A phenylalanine sits in the middle of the binding site on this DUF86 domain-containing protein from Cyanobacteriota, on a helical surface where aliphatic side chains mix with a few charged ones.

Target sequence: MTDADRERIGKKLIGMSRRLSRLFTYQQLTFEEYLQDEDRQASIERYMEIVIQAAIDINKMLIKHVENIDLERLTNTEVFTLAGELGFISSELATQLALSAGFRNVLAHVYDDIDPEIAYRALQLSVMQYPQYIQQIQTYLNLLEDDE

The starting design, a 73-residue minibinder: SSGLTLDERIEVQRENFEAALRRHFGEEGFRDLGVDAKELIRKVRDFIERSDKRWSDKEILNLFYLFLMEALQ

Predicted complex (target, then binder):
């Protein structure tokens, strides 16, 4: 893996961590508080998209270094399942994030408004899952350094 | 969807959901998920019935994803 790719992954992990810290403060809202502010709901959805896209990008950069496959042919769900199969993250976390990617793909086809209870419950899951992703990717990158 | 009962619409989306899971995870991976279809159907129907909102087919599909994600936590 190139030094440039390692640095780029590190920057994406930092950016994810910043967004997750903000999402964690929103996680502490009651559902009623969440409902009161549609601009906040929109901000939460934006931060989630940034976090998820960063994870997809990291997975693709890592897959490129260990597999000879056409990354453009992978769905977002396959990017997460393959990350688990290749050992970047645990198989349990890979399954959870692959389902999350499928959920977000269906969400993109629900054109106007997401049901706010669905969005609120998905937020609760995401703030639990993505810190684990960051930790496991950092562990994987450390193992690569030790083997170099 | 025109001409289908809510129960029929839920069943169609259950089939679409499981087809997507097989595509994502393969047959062995799908089996390993241990999907409890009856429990997911019950949760989806209960959630829809407590709401006065009309649910699109895509929203029903999204409930299957949400409830499976929660079950696996």

That phenylalanine is F103. The binder laid its fourth helix across it and the target's L99, V106, I118 and L125. Binder helix 1 met the target around T77 and T95, while helix 3 and the following loop faced D115 and E117. The structures and binding effects described here may be plausible, but all were computed and none was measured.

## Step 1: E70W

The binder's E70, on helix 4, formed a salt bridge with target R121 and rested against L125. With tryptophan there, the design was predicted to bind far worse. No reliable bound arrangement emerged, so there were no new contacts to interpret, although losing the charge pair may have contributed.

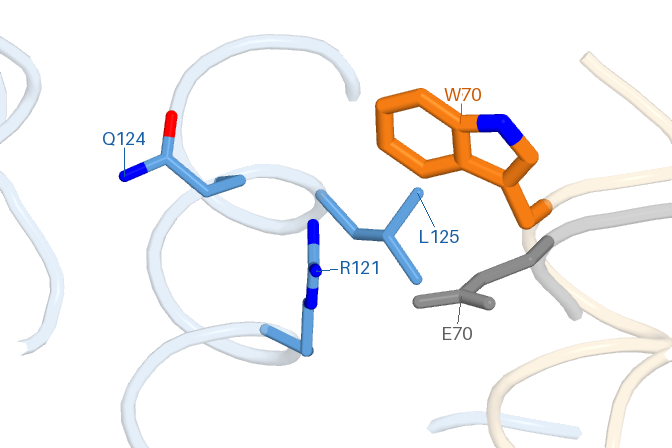
E70W beside R121, Q124 and L125, with the old side chain in gray, the new one in orange and target residues in blue. Only one of the repeated predictions is pictured each time, with dashes for its possible hydrogen bonds; the text goes by what most predictions agree on, which may be fewer bonds.

## Step 2: N62Y

Tyrosine replaced N62, a helix 4 residue lying against target F103 and V106. The replacement was predicted to be harmless, and was not kept. The ring also reached L107, I114 and I118 and hydrogen-bonded to the V106 backbone, but binder F47 and W55 lost their hold on I118. Gains and losses may have cancelled.

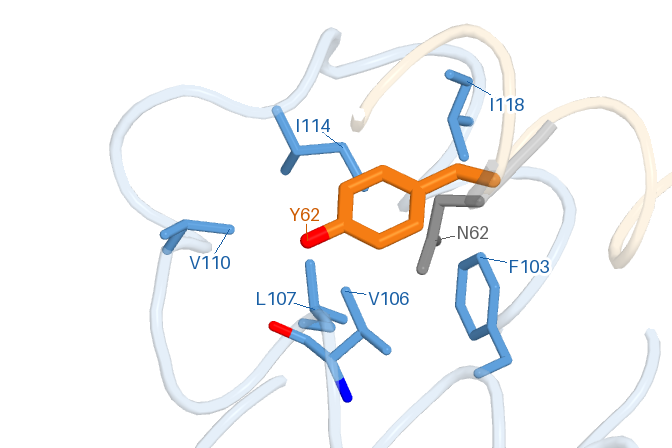
N62Y among target residues F103, V106, L107, I114 and I118.

## Step 3: F25N

On binder helix 1, F25 covered a patch made of target T81, T95, A98 and L99. Asparagine in its place was predicted to be very harmful. It only grazed the two threonines and no longer met A98 or L99, which suggests that a short polar amide cannot bury this surface as the ring did.

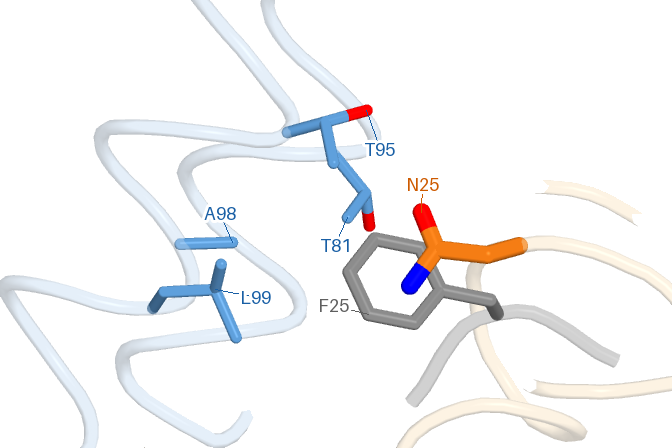
F25N with target T81, T95, A98 and L99.

## Step 4: N62W

Binder N62, against target F103 and V106, was next changed to tryptophan. Predicted binding hardly moved, and the starting design remained the current lead. The indole spread onto L107, V110, I114 and I118, while binder F47 parted from I118 and E59 from V110. Like tyrosine, it seems to have gained surface at its neighbours' expense.

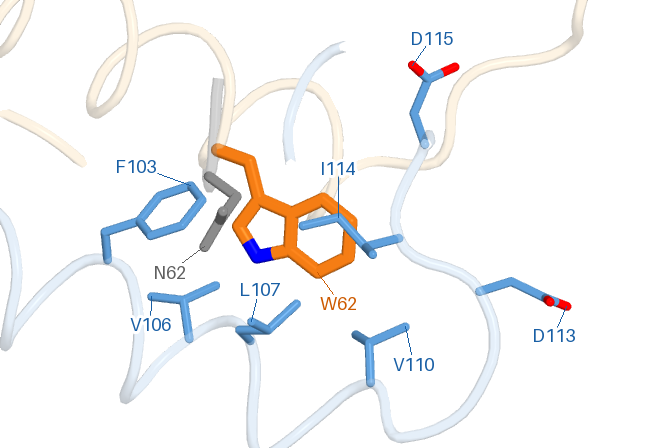
N62W surrounded by target F103, V106, L107, V110 and I114.

## Step 5: H24D

H24, on binder helix 1, leaned on target T77 and was replaced by aspartate. This design was predicted to bind better and became the current lead. D24 still touched T77, while binder K58 lost contact with target H109 and binder L66 with F103. The contacts do not explain the improvement.

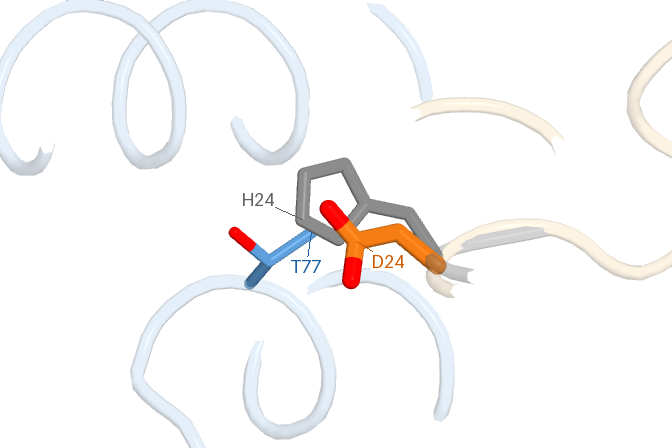
H24D next to target T77.

## Step 6: L61F

Phenylalanine took the place of L61, which touched target V106 from helix 4. The prediction was for much worse binding than the current lead. F61 still met V106, but binder Y65 no longer did, and farther away F25 slipped off target T95 and F47 off I118. The bulky ring may have changed how the whole binder sat.

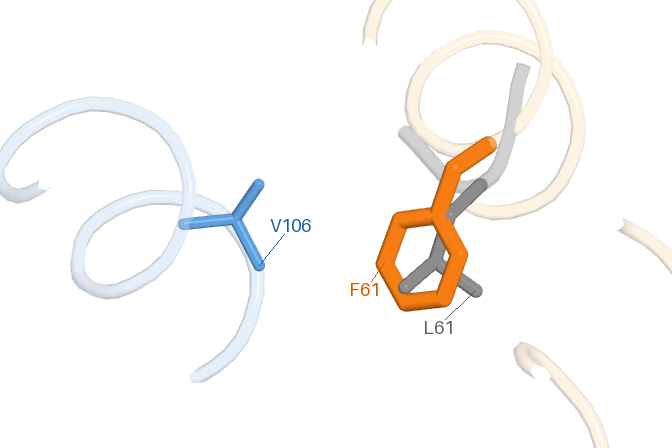
L61F facing target V106.

## Step 7: E70T

Binder E70, paired with target R121 and lying on L125, was shortened to threonine. This was predicted to be very harmful. T70 made no salt bridge and only brushed L125, and both F47 and L66 of the binder came away from target I118. Threonine probably gave up the glutamate's interactions without supplying others, and its branched side chain is also a poor fit for a helix.

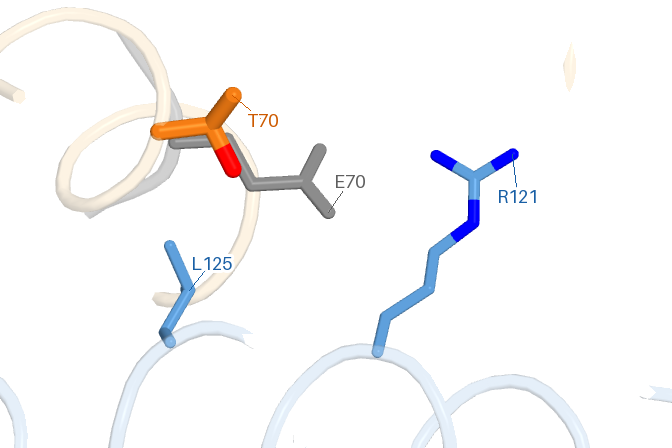
E70T with target R121 and L125.

## Step 8: M69A

From helix 4, M69 reached among target L99, S100, F103 and L125. Cut back to alanine, it gave a design predicted to bind far worse. A69 retained only L99. New hydrogen bonds, from binder D24 to target T75 and binder Q73 to target Q129, apparently could not make up for the hydrophobic space left empty.

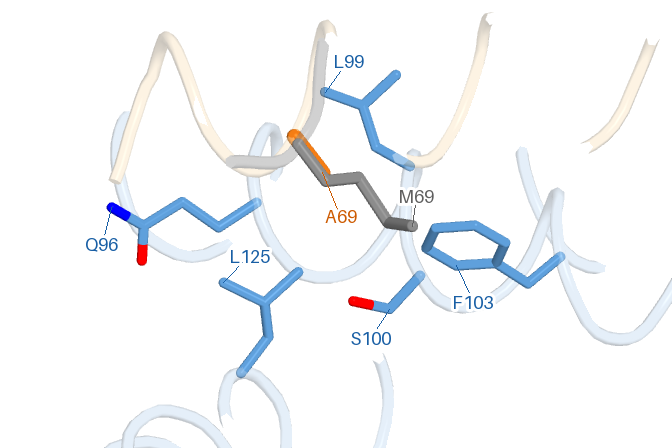
M69A amid target Q96, L99, S100, F103 and L125.

## Step 9: L33V

L33, on binder helix 2, made only glancing contact with target T95. Its replacement by valine was predicted to be harmful. V33 grazed T95 in the same way, so the interface offers no explanation. Valine's weaker preference for helices, or altered packing within the binder, might be responsible.

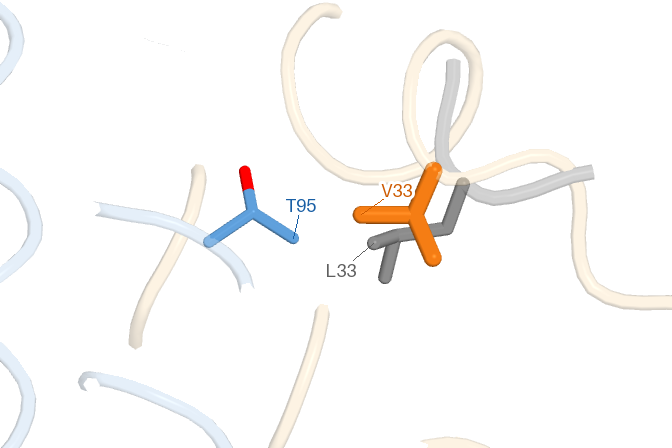
L33V near target T95.

## Step 10: N62A

Alanine replaced binder N62, removing the amide that lay against target F103 and V106. The replacement was predicted to be helpful, and the current lead now carried H24D/N62A. A62 touched F103 and L107, binder E59 settled against target I118, and the backbone of binder M69 gained a hydrogen bond to Q96.

A small, nonpolar, helix-favoring residue probably suited this hydrophobic spot better than an amide. Large rings had been tolerated here, so alanine's advantage may have been that it fitted without taking contacts from its neighbours.

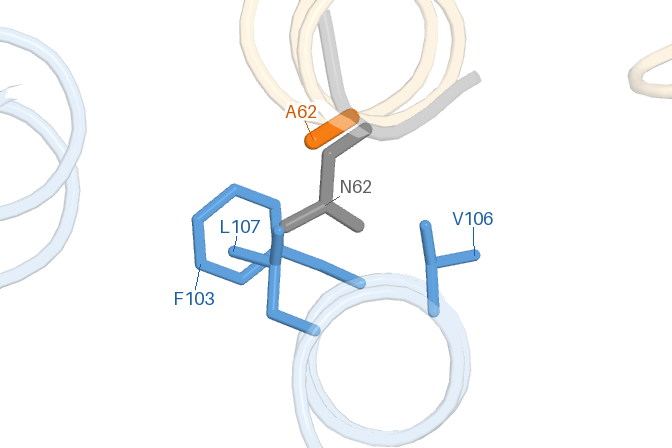
N62A against target F103, V106 and L107.

## Step 11: L66R

L66, on helix 4, lay against target I118 and R121 and was changed to arginine. The variant was predicted to bind far worse. R66 lost I118 and brought its positive charge close to R121, while binder F47 also left I118 and A62 left L107. Charge repulsion and lost hydrophobic packing are both likely causes.

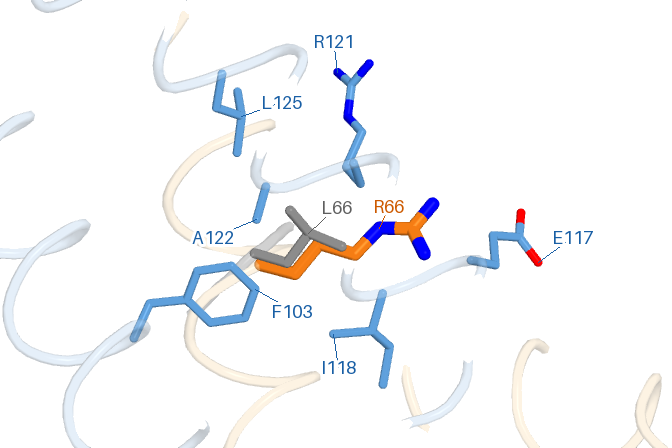
L66R with target F103, E117, I118, R121 and L125.

## Step 12: L61V

The binder's L61, in contact with target V106, was trimmed to valine. This was predicted to be harmless, though it did not displace the current lead. V61 kept the V106 contact and the other contacts were unchanged, so the full length of leucine seems unnecessary here.

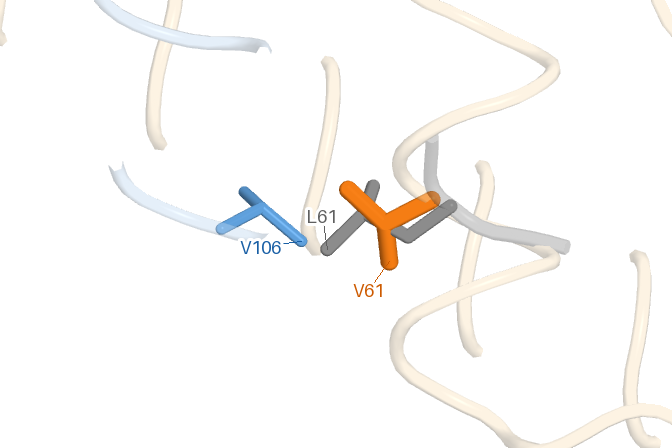
L61V beside target V106.

## Step 13: K58F

Early in helix 4, K58 rested on target V110 in the current lead. Phenylalanine there left predicted binding about the same and was not carried forward. The ring lay on V106 and H109 instead, and binder E59 moved onto V110, giving up I118 and a hydrogen bond to the backbone of target D115. With the M69 backbone bond to Q96 also gone, the new packing probably just offset the losses.

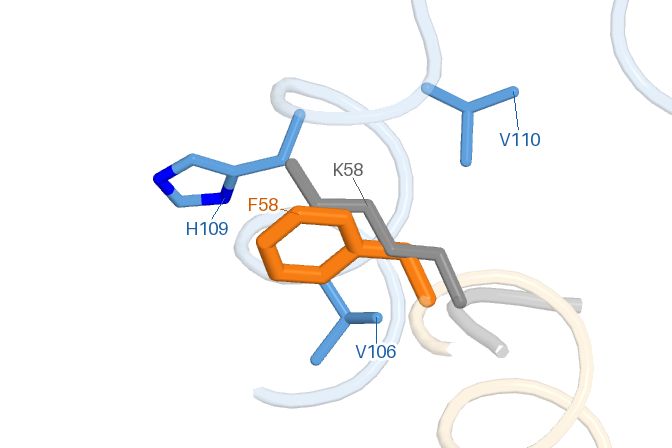
K58F near target V106, H109 and V110.

## Step 14: L61E

Glutamate brought a charge to the position where binder L61 met target V106. The predicted effect was neutral, and leucine stayed. E61 still touched V106, binder K58 gained V106 and H109, and E59 lost I118. The position may be exposed enough for a carboxylate to remain in water while its methylene groups lie on the valine.

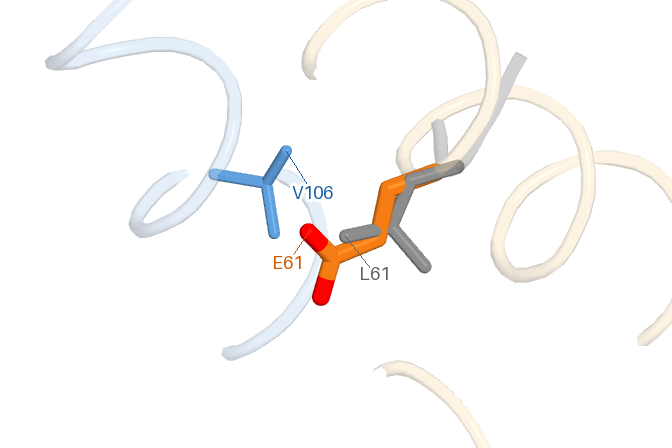
L61E alongside target V106.

## Step 15: Y65F

Y65 of helix 4 spanned target L99, G102, F103 and V106, and phenylalanine removed only its hydroxyl. Predicted to be harmless, the replacement left the current lead as it was. F65 covered the same residues, and binder L66 regained F103. The ring therefore appears to do the work, using the room that glycine leaves on the target helix.

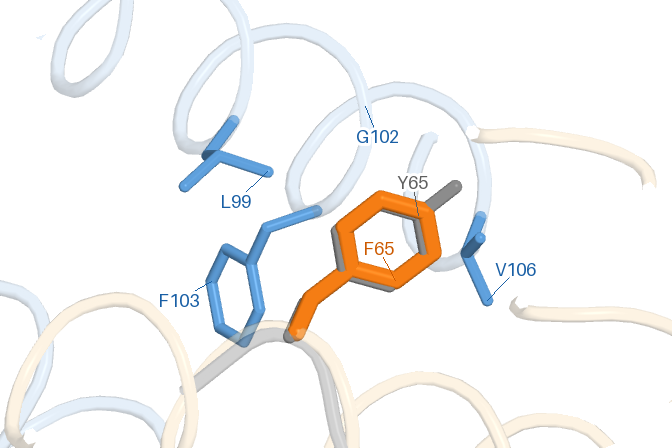
Y65F over target L99, G102, F103 and V106.

## Step 16: E70W

Tryptophan again replaced binder E70, with its salt bridge to target R121 and its contact with L125, now in the H24D/N62A background. This time it was predicted to be harmless, although it was not adopted. W70 lay along target Q124, L125 and M128, binder F47 shifted from I118 to R121, and W55 picked up I118.

The new packing plausibly stood in for the salt bridge. The same replacement had been very harmful to the starting design in the predictions, so perhaps only a better-seated binder could accommodate the exchange.

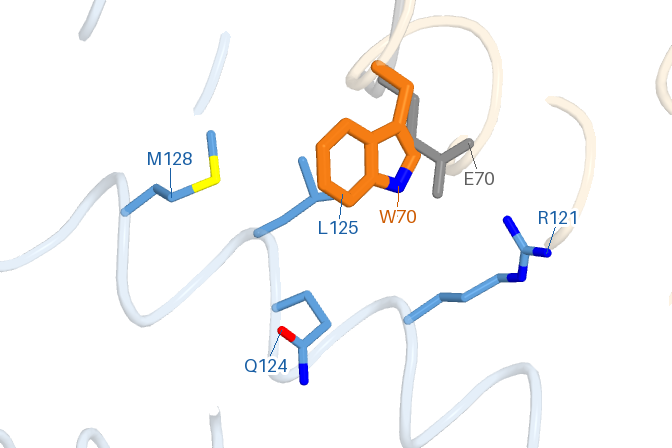
E70W with target R121, Q124, L125 and M128.

## Step 17: R50Y

On binder helix 3, R50 formed a salt bridge with target E117 but also lay near the positive R121. With tyrosine, the design was predicted to bind about as well, and the current lead was retained. Y50 made no consistent contact with the target. Removing an attraction and a repulsion together may have left little net change.

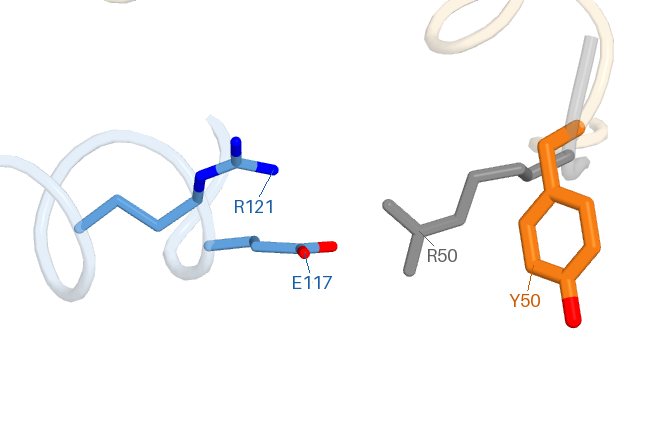
R50Y near target E117 and R121.

## Step 18: L63D

L63, on helix 4, sat against target I118 and was replaced by aspartate. This was predicted to be very harmful. D63 formed a salt bridge with R121 but no longer touched I118, while binder R50 lost its bridge to E117 and A62 its contact with L107. The new charge pair probably could not repay the cost of putting a carboxylate where leucine had covered hydrophobic surface.

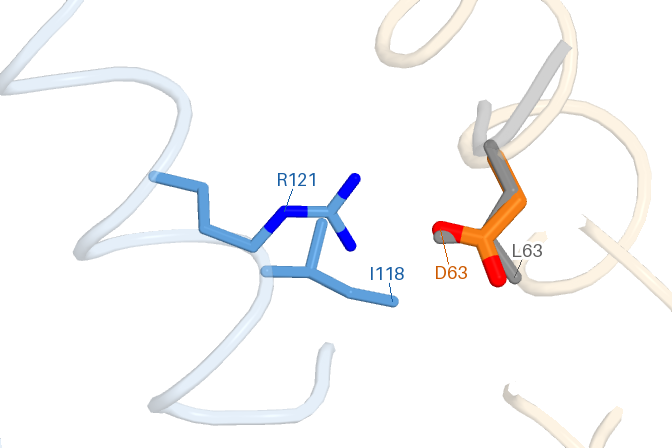
L63D with target I118 and R121.

## What the target wants from a binder

The best design was H24D/N62A, which was predicted to bind far better than the start.

Final sequence: SSGLTLDERIEVQRENFEAALRRDFGEEGFRDLGVDAKELIRKVRDFIERSDKRWSDKEILALFYLFLMEALQ

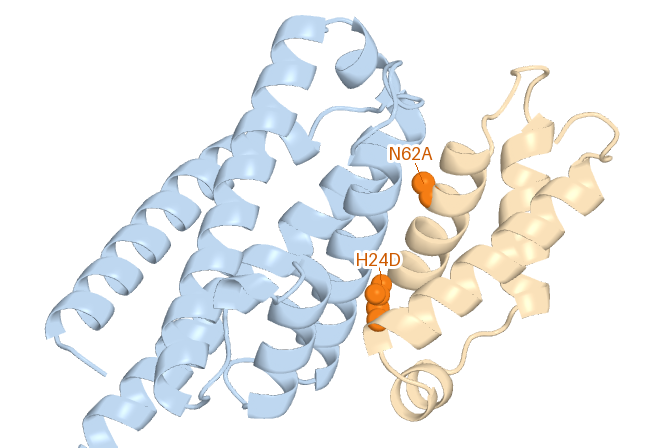
The final complex, with the target in pale blue, the binder in pale orange and the side chains changed by H24D/N62A as orange spheres.

The predictions favor a hydrophobic face on binder helix 4. That means a long nonpolar side chain like M69 between target L99, F103 and L125, an aromatic ring at 65 over G102, and leucines at 63 and 66 against I118. Alanine was favored at 62, beside target F103 and L107, where large rings touched more without a predicted gain. On helix 1, the predictions favor the hydrophobic ring of F25 over target T81, T95, A98 and L99, and aspartate over histidine at 24, for reasons that remain unclear.

Binder position 70 appears to need a real interaction, either glutamate's salt bridge to target R121 or, in the improved background, tryptophan's packing around L125. There was more freedom elsewhere in the binder, with phenylalanine tolerated at 58, tyrosine at 50, and valine or glutamate at 61.

The predictions argue against shrinking binder F25 or M69, and against phenylalanine at 61, threonine at 70 or valine at 33. They also disfavor putting charge in place of the leucines that cover target I118, even when that charge can form a salt bridge.